The target is a HAD hydrolase family protein from Paenibacillus.

Target sequence: MNLSRIFITDLDGTLLRSDQTMSDFTVDVLNSAIQEGCIISFATARGLISAYSVVSDIAWKHPVILYNGALLFDVIHNRVIDGYFLDAGLTNEIIQRGKKHGCTPFYFLLDPSNKERVYHEKLTSFGMTEFLKSRINDPRFIEVNTLESSDHEKTLALTFIGELDDLLPLKEEVSSVLGDKVNHHIMKDYYIENQYFLEFSHPLAAKCEGLKMWARHMNVETKDICIFGDNLNDLGLFEVGGKKIAVANSHADILRIADTVIESNNEDGVAKFIKTCIK

Starting minibinder sequence: MTIIRLDDVIIVTGDLSYKDLKYIMAYLYFNGEITAKQAEEFRRKIREARRAGRRVRKVVVSDDGVVFR

Modelled complex:
């Protein structure tokens, strides 16, 4: 196995420029490297349609890791390979507990035909409404009368958006009642002041578990995989993978543990590094 | 944005940015409504429109291909 030939990159802040695009240079370099036999794929918090919409100019040949590791997907054959899907009963319980706290979520799922959907009830909160506005032409978002999960859907994530004071009681209740049956993550919204995302998912939905699942499917050892990342949510990839490559715009703690620091996301750092590896 | 589905023709209308067009292409492809060949032509047409600075108000996908207007 050629150690310099297997790459997994994060998207936002790493492969993608800050405006969520790729340069023609990046597209050309990655496509040339793939044509010459390099194994290149990505791991992202994004869902399928969202990720593909920003990276579709690259001819991805190998499975992609979506929803922070909850979904391993074959873009060539348009099919689910594997995943960590939250139980329908747990999904419904979190939705009901959210409603007791005056919150309803975006429900990210695969429908019975494995089609990606984002269901939501009528939105009444500012944060949820502003998020939906940013997705005005995204046909995955479908308003339903009542959110409900069944054994015929696969739950990828439940995402609540609101002020921290509104979300913390829900987060604490779910953590107290459901414990390690559910993974949770809370993060600040970069675009809307005083808004936070509270996301619930399967306990194994993490980039580290997604990478292990990918490596097993590919029949490769994780130590042979070069990882590109920029932020603390990439720590799991760095812990599991081999060479740790940080873009210059990375969080300070990521820069400290990286094996190599490369040019920033806005300077095509990932593509420039890969190009030096295939000479 | 409006998506009209007729037998073997899909029509998308609206004030569509290049980002919107990429989302629509990905949506139609992963929902099984267009083929891989149609998706590739869709991507090529998006790149051509972007390089030409051309606004796109209508996309027609059919057995004959992908047409931007």
């Amino acid at each position: 196995m050629n150690l310099s030939r297997i790459f997994i990159t994060d998207l936002d802040g790493t492969l993608l420029r800050s405006d969520q695009t790729m340069s023609d240079f990046t597209v050309d370099v990655l496509n040339s490297a793939i044509q010459e036999g390099c194994i290149i794929s990505f791991a992202t918090a994004r869902g399928l349609i969202s990720a593909y919409s920003v990276v579709s100019d690259i001819a991805w040949k190998h499975p992609v890791i979506l929803y922070n590791g909850a979904l391993l997907f074959d873009v060539i054959h348009n099919r689910v390979i594997d995943g960590y899907f939250l139980d329908a009963g747990l999904t419904n319980e979190i939705i009901q507990r959210g409603k007791k706290h005056g919150c309803t979520p975006f429900y990210f799922l695969l429908d019975p035909s494995n089609k990606e959907r984002v269901y939501h009830e009528k939105l009444t909160s500012f944060g949820m409404t502003e998020f939906l506005k940013s997705r005005i032409n995204d046909p995955r978002f479908i308003e339903v009368n009542t959110l409900e999960s069944s054994d015929h859907e696969k739950t990828l994530a439940l995402t609540f958006i609101g002020e921290l004071d509104d979300l913390l009681p829900l987060k604490e209740e779910v953590s107290s009642v459901l414990g390690d049956k559910v993974n949770h993550h809370i993060m600040k919204d970069y675009y809307i002041e005083n808004q936070y995302f509270l996301e619930f998912s399967h306990p194994l939905a993490a980039k580290c578990e997604g990478l292990k699942m990918w490596a097993r499917h590919m029949n490769v050892e994780t130590k042979d995989i070069c990882i590109f990342g920029d932020n603390l949510n990439d720590l799991g990839l760095f812990e599991v993978g081999g060479k740790k490559i940080a873009v210059a715009n990375s969080h300070a703690d990521i820069l400290r543990i990286a094996d190599t620091v490369i040019e920033s996301n806005n300077e095509d750092g990932v593509a420039k590094f890969i190009k030096t590896c295939i000479k | 944005m409006t998506i009209i589905r007729l037998d073997d023709v899909i029509i998308v209308t609206g004030d569509l940015s290049y980002k919107d067009l990429k989302y629509i292409m990905a949506y139609l492809y992963f929902n099984g409504e267009i083929t891989a060949k149609q998706a590739e032509e869709f991507r090529r047409k998006i790149r051509e429109a972007r390089r030409a600075g051309r606004r796109v108000r209508k996309v027609v996908v059919s057995d004959d291909g992908v047409v931007f207007r």

All structures and effects on binding described here are computed predictions, not measurements.

Introducing M25W+N31I is predicted to lower binding sharply, so the starting design remains the current lead. In the binder's first helix, W25 still lies against target Y52 and also reaches S56. I31, however, cannot replace the asparagine's hydrogen bond to target R117 and only grazes K115. A hydrophobic side chain may suit this basic patch poorly, though the two mutations are not separated.

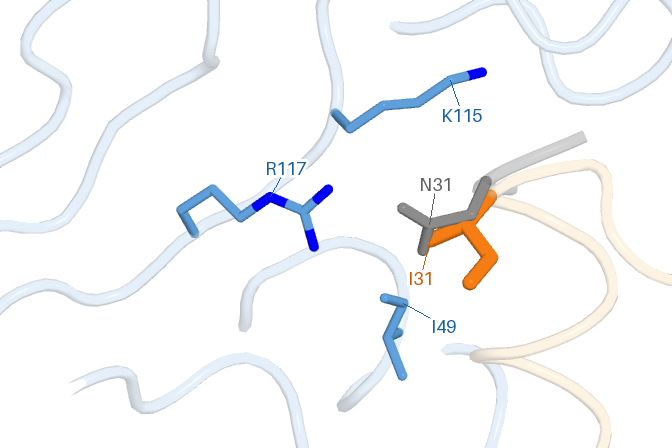
N31I beside target I49, K115 and R117, with the old side chain gray, the new one orange and target residues blue. Only one of the repeated predictions is pictured each time, with dashes for its possible hydrogen bonds; the text goes by what most predictions agree on, which may be fewer bonds.

Variant Y23I+N31E has increased predicted affinity and becomes the current lead. In the first helix, I23 gives up the tyrosine's contact with target S50 but still covers I49, S53 and D138. E31 turns the hydrogen bond to target R117 into a salt bridge, and the backbone of binder F30 gains a hydrogen bond to target K115. Compact packing and complementary charge could both contribute.

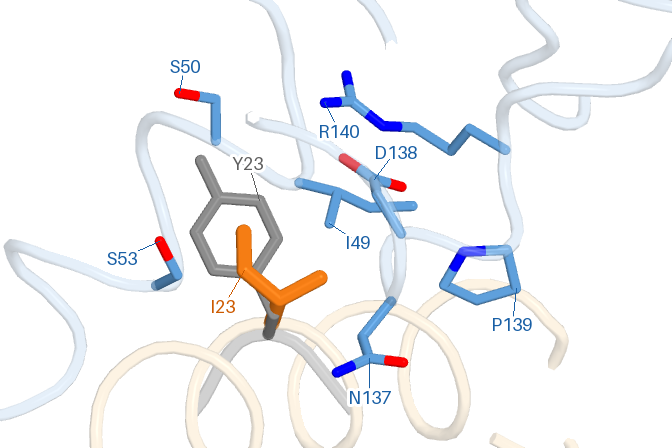
Y23I among target I49, S50, S53 and D138.

D20H+K22Y+A26Q is flagged for a large predicted affinity loss. H20 keeps the hydrogen bond to target N137, and Y22 trades packing against target S53 for a hydrogen bond to D57. Q26 loses the alanine's contact with target I49, while neighboring binder residues M25 and Y27 also lose packing. Glutamine may be too large for this closely fitted face of the first helix.

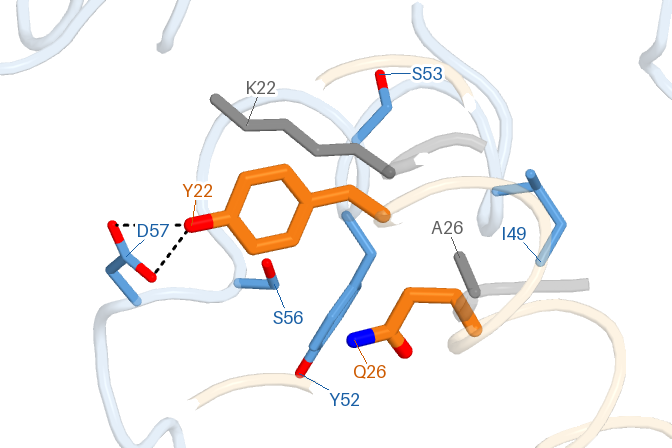
A26Q and K22Y near target I49, Y52, S53 and D57.

A26I+Y29F weakens predicted binding. I26 adds a contact with target S53, but F29, lacking the hydroxyl, loses the hydrogen bond to the target's V75 backbone and no longer rests on Y52. Binder M25 and R43 also lose interactions with target Y52, suggesting that the branched residue at position 26 disturbs the fit around that ring.

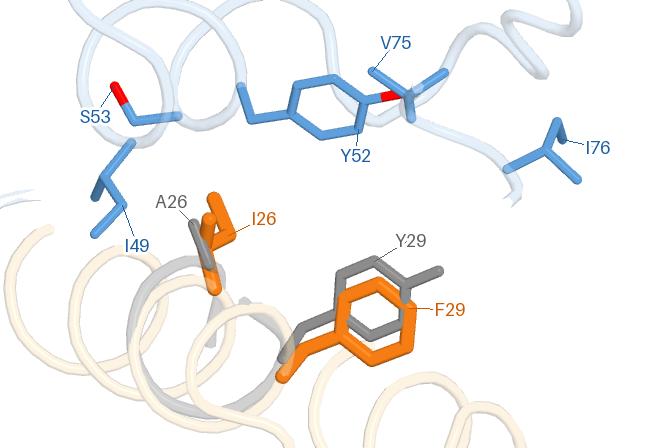
A26I and Y29F with target I49, Y52, S53 and V75.

The prediction for L16P+I23A+R47K is impaired binding. A23 only brushes target I49 and S53, where isoleucine packs, and K47 in the second helix loses the arginine's salt bridge to target D57. Either loss could explain the result. Binder loop position 16 has little target contact before or after, although proline could restrict its backbone.

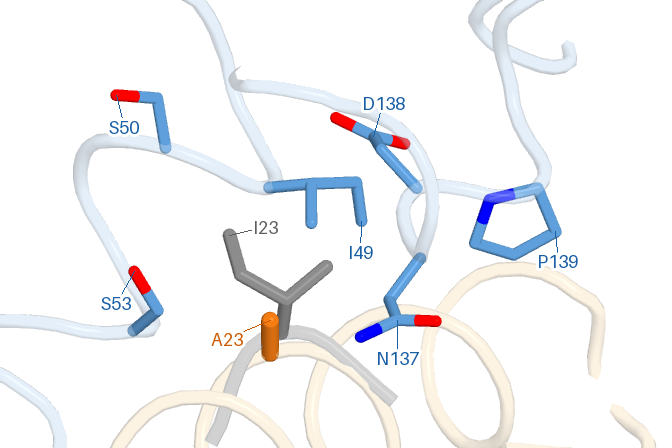
I23A facing target I49, S53 and D138.

The F30W+E31Q+R43K variant is expected to bind about as strongly as the current lead and is not carried forward. W30 occupies the same largely hydrophobic patch around target L48, Y52, F73 and V75, adding I49. Q31 hydrogen-bonds to target R117 in place of the salt bridge, and K43 keeps the ion pair with target D57. Each replacement seems to preserve enough of the original chemistry.

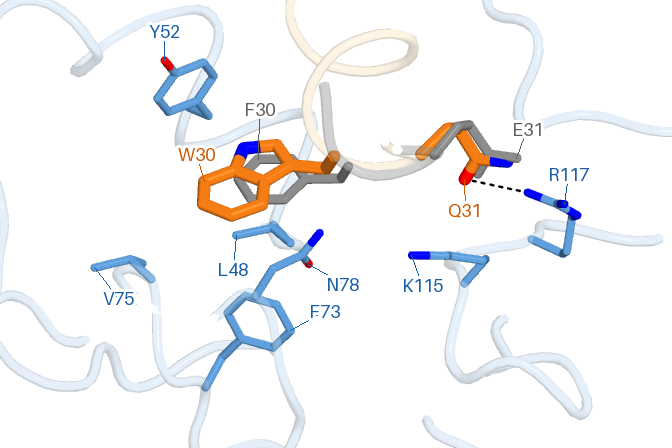
F30W and E31Q among target L48, Y52, F73, K115 and R117.

Introducing K22Y+R43F+R47F is predicted to reduce binding greatly. Y22 meets target S53 as the lysine does, but the phenylalanines remove the second helix's salt bridges to target D57. F43 merely rests against that aspartate, and F47 finds no lasting partner. Leaving the carboxylate without these countercharges is a likely cause.

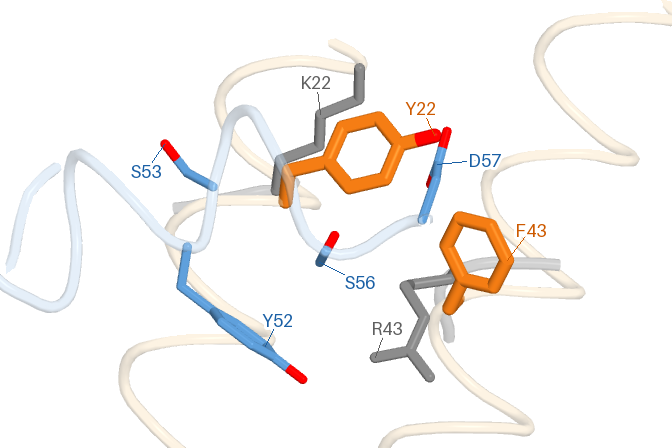
R43F and K22Y near target Y52, S53, S56 and D57.

Variant D20E+A26F has decreased computed affinity relative to the current lead. E20 preserves the interactions with target N137, whereas F26 loses target I49 and reaches S56 instead. Binder M25 separates from target Y52, and binder Y29 and F30 lose their contacts with target V75. Bulk at position 26 again appears to disrupt the helix's fit.

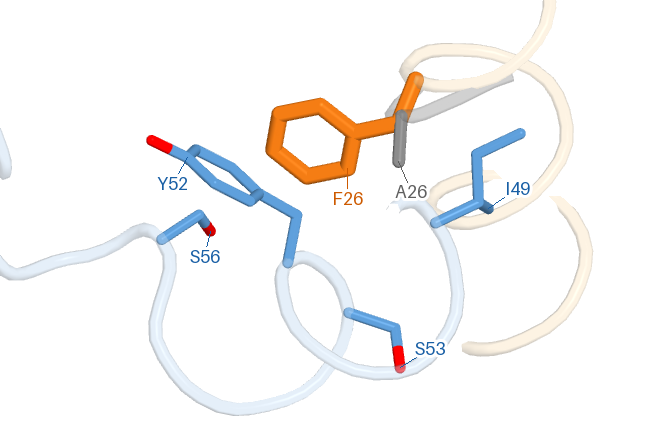
A26F beside target I49, Y52, S53 and S56.

Y29K+E31K registers as roughly neutral for predicted affinity, and the current lead stays. K29 still lies along target Y52 but loses the hydrogen bond to V75. K31 replaces the salt bridge with a like charge near target R117, which would ordinarily be unfavorable. A new hydrogen bond from binder Y27 to that arginine may compensate, but the contacts do not fully explain the tolerance.

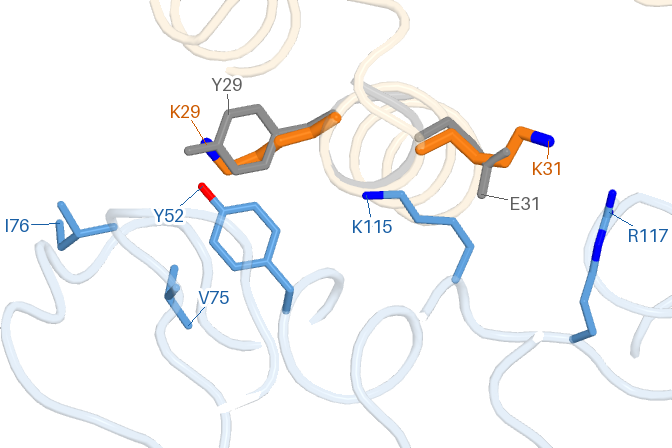
Y29K and E31K with target Y52, V75, K115 and R117.

L16M+F30L+E31S weakens modelled binding. L30 retains the backbone hydrogen bonds and picks up target I49, but no longer packs against V75 or N78. S31 loses the salt bridge to target R117 and hardly reaches K115, while binder M16 stays peripheral. The smaller side chains at the end of the first helix probably cover too little surface.

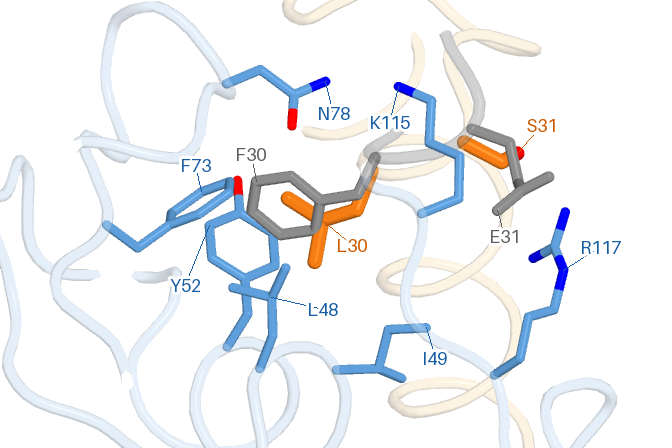
F30L and E31S among target L48, F73, N78, K115 and R117.

For M1Y+A26F+F30K, the computed result is severely impaired binding. The binder cannot be placed reliably on the target, so its new contacts are unknown. Plausibly, lysine puts a charge into the hydrophobic patch that binder F30 fills, while F26 crowds target I49 and Y52. The effect of replacing M1, which touches target N137 and P139, cannot be separated.

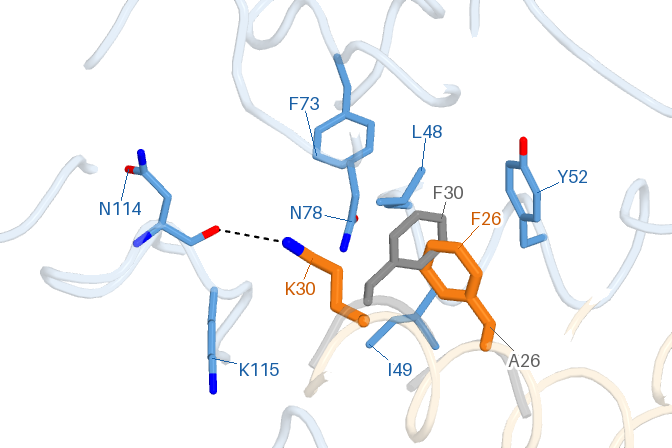
F30K and A26F with target L48, I49, Y52 and F73.

The M1S+Y27F+Y29F variant is predicted to bind about as well as the current lead and is not retained. S1 gains hydrogen bonding to target N137, and F27 keeps target P139 while exchanging I49 for R140. F29 stays on target Y52 without bonding to V75. The hydroxyl at position 29 thus seems dispensable, pointing to A26I as the likelier liability in A26I+Y29F.

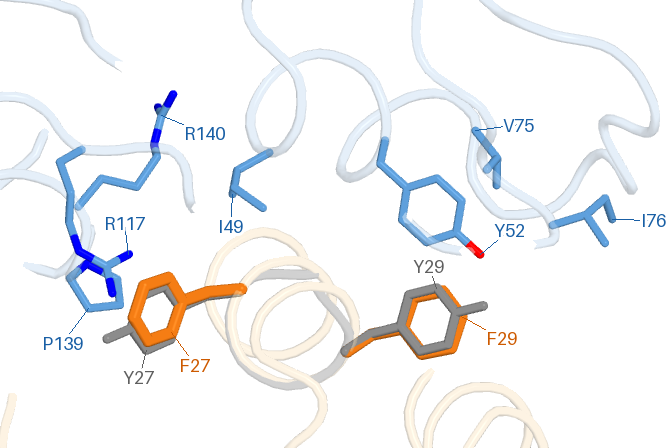
Y27F and Y29F near target Y52, V75, P139 and R140.

Introducing D15N+R43F is expected to lower binding. Loop residue 15 only skims target N137 in either form. F43 keeps contact with target S56 but loses both the hydrogen bond to Y52 and the salt bridge to D57. The decline is smaller than with K22Y+R43F+R47F, perhaps because binder R47 remains.

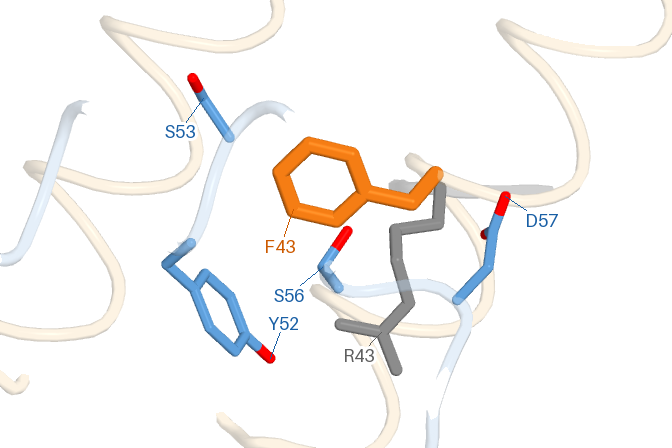
R43F beside target Y52, S56 and D57.

Variant I11T+K22A+Y29L shows increased predicted affinity and becomes the current lead. T11, in the second strand, has no persistent target contact, and A22 keeps the packing against target S53. L29 stays on target Y52 while giving up the hydrogen bond to V75. Target I49 now meets binder F30 rather than Y27. Smaller nonpolar residues may let the helix settle better, but the contacts offer no clear explanation.

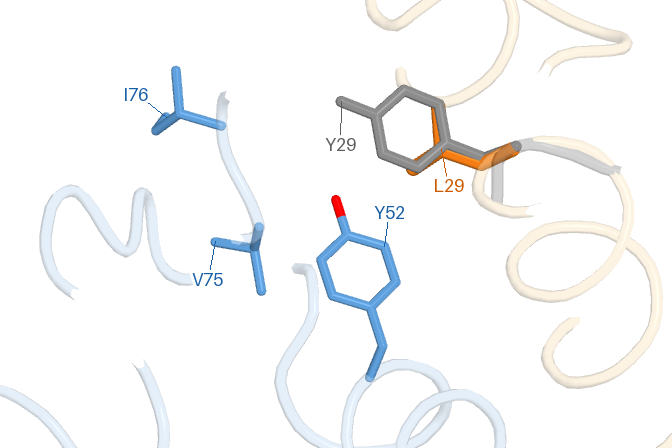
Y29L with target Y52, V75 and I76.

E31F+R43E is flagged for a predicted loss of affinity. F31 packs against target I49, K115 and R117 but forfeits the salt bridge. E43 hydrogen-bonds to target S56 yet brings a negative charge close to D57. Repulsion there and the loss of a polar group at position 31 may both contribute.

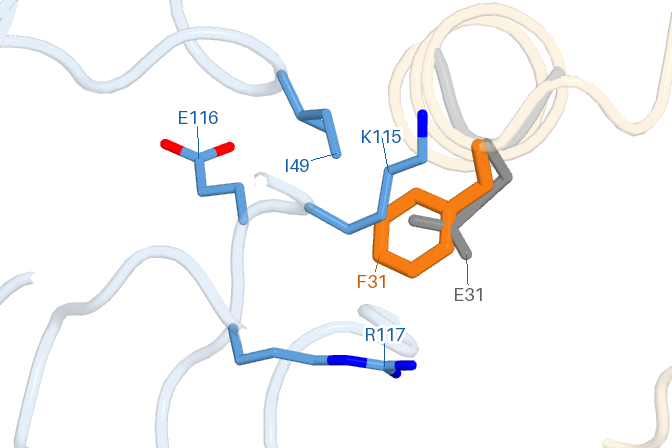
E31F among target I49, K115 and R117.

Y27I+G32F weakens predicted binding. I27 keeps target P139 and adds I49, while F32, in the loop after the first helix, makes no stable contact. Binder I23 loses target D138, and binder R43 loses its hydrogen bond to target Y52. Replacing the flexible glycine may shift the helices, although neither mutation is tested alone.

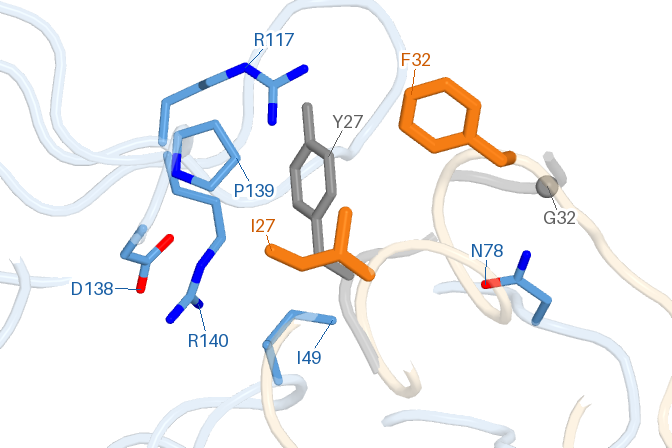
Y27I and G32F near target I49, N78, D138 and P139.

The best design overall carries I11T+K22A+Y23I+Y29L+N31E. It is predicted to bind far better than the starting design, with a confidently modelled interface.

Final sequence: MTIIRLDDVITVTGDLSYKDLAIIMAYLLFEGEITAKQAEEFRRKIREARRAGRRVRKVVVSDDGVVFR

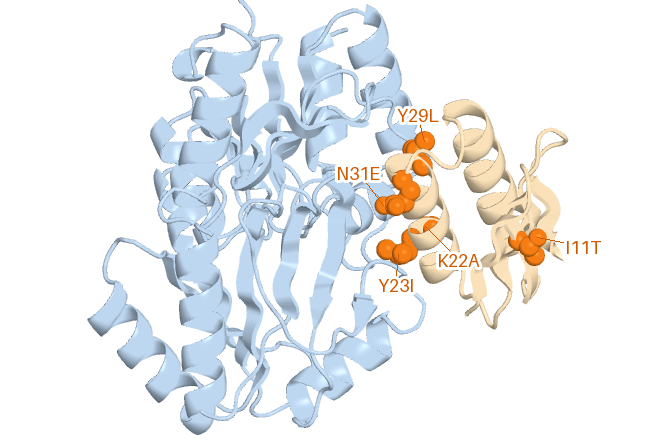
The final complex, with the target pale blue, the binder pale orange and side chains that differ from the start as orange spheres.

The predictions favor a first helix that fits closely over target I49, Y52 and S53, with isoleucine at binder position 23, alanine at 26 and, in the best combination, A22, M25 and L29. Position 30 suits an aromatic ring that fills the patch around target L48, F73 and V75 while its backbone bonds to target N78 and K115. Position 31 suits a long polar residue: glutamate pairs with target R117, though variants with glutamine or lysine fare similarly. On the second helix, positive charge facing target D57 is favored, with arginine or lysine at 43 and arginine at 47. Binder M1, D20 and Y27 meet the target loop around N137 and P139, and positions 1 and 27 tolerate some change.

The changes to avoid, all inferred from combined mutations, are bulk at 26, truncation at 23, leucine or lysine at 30, hydrophobic or very short residues at 31, a large residue in place of G32, and loss of positive charge at 43 or 47.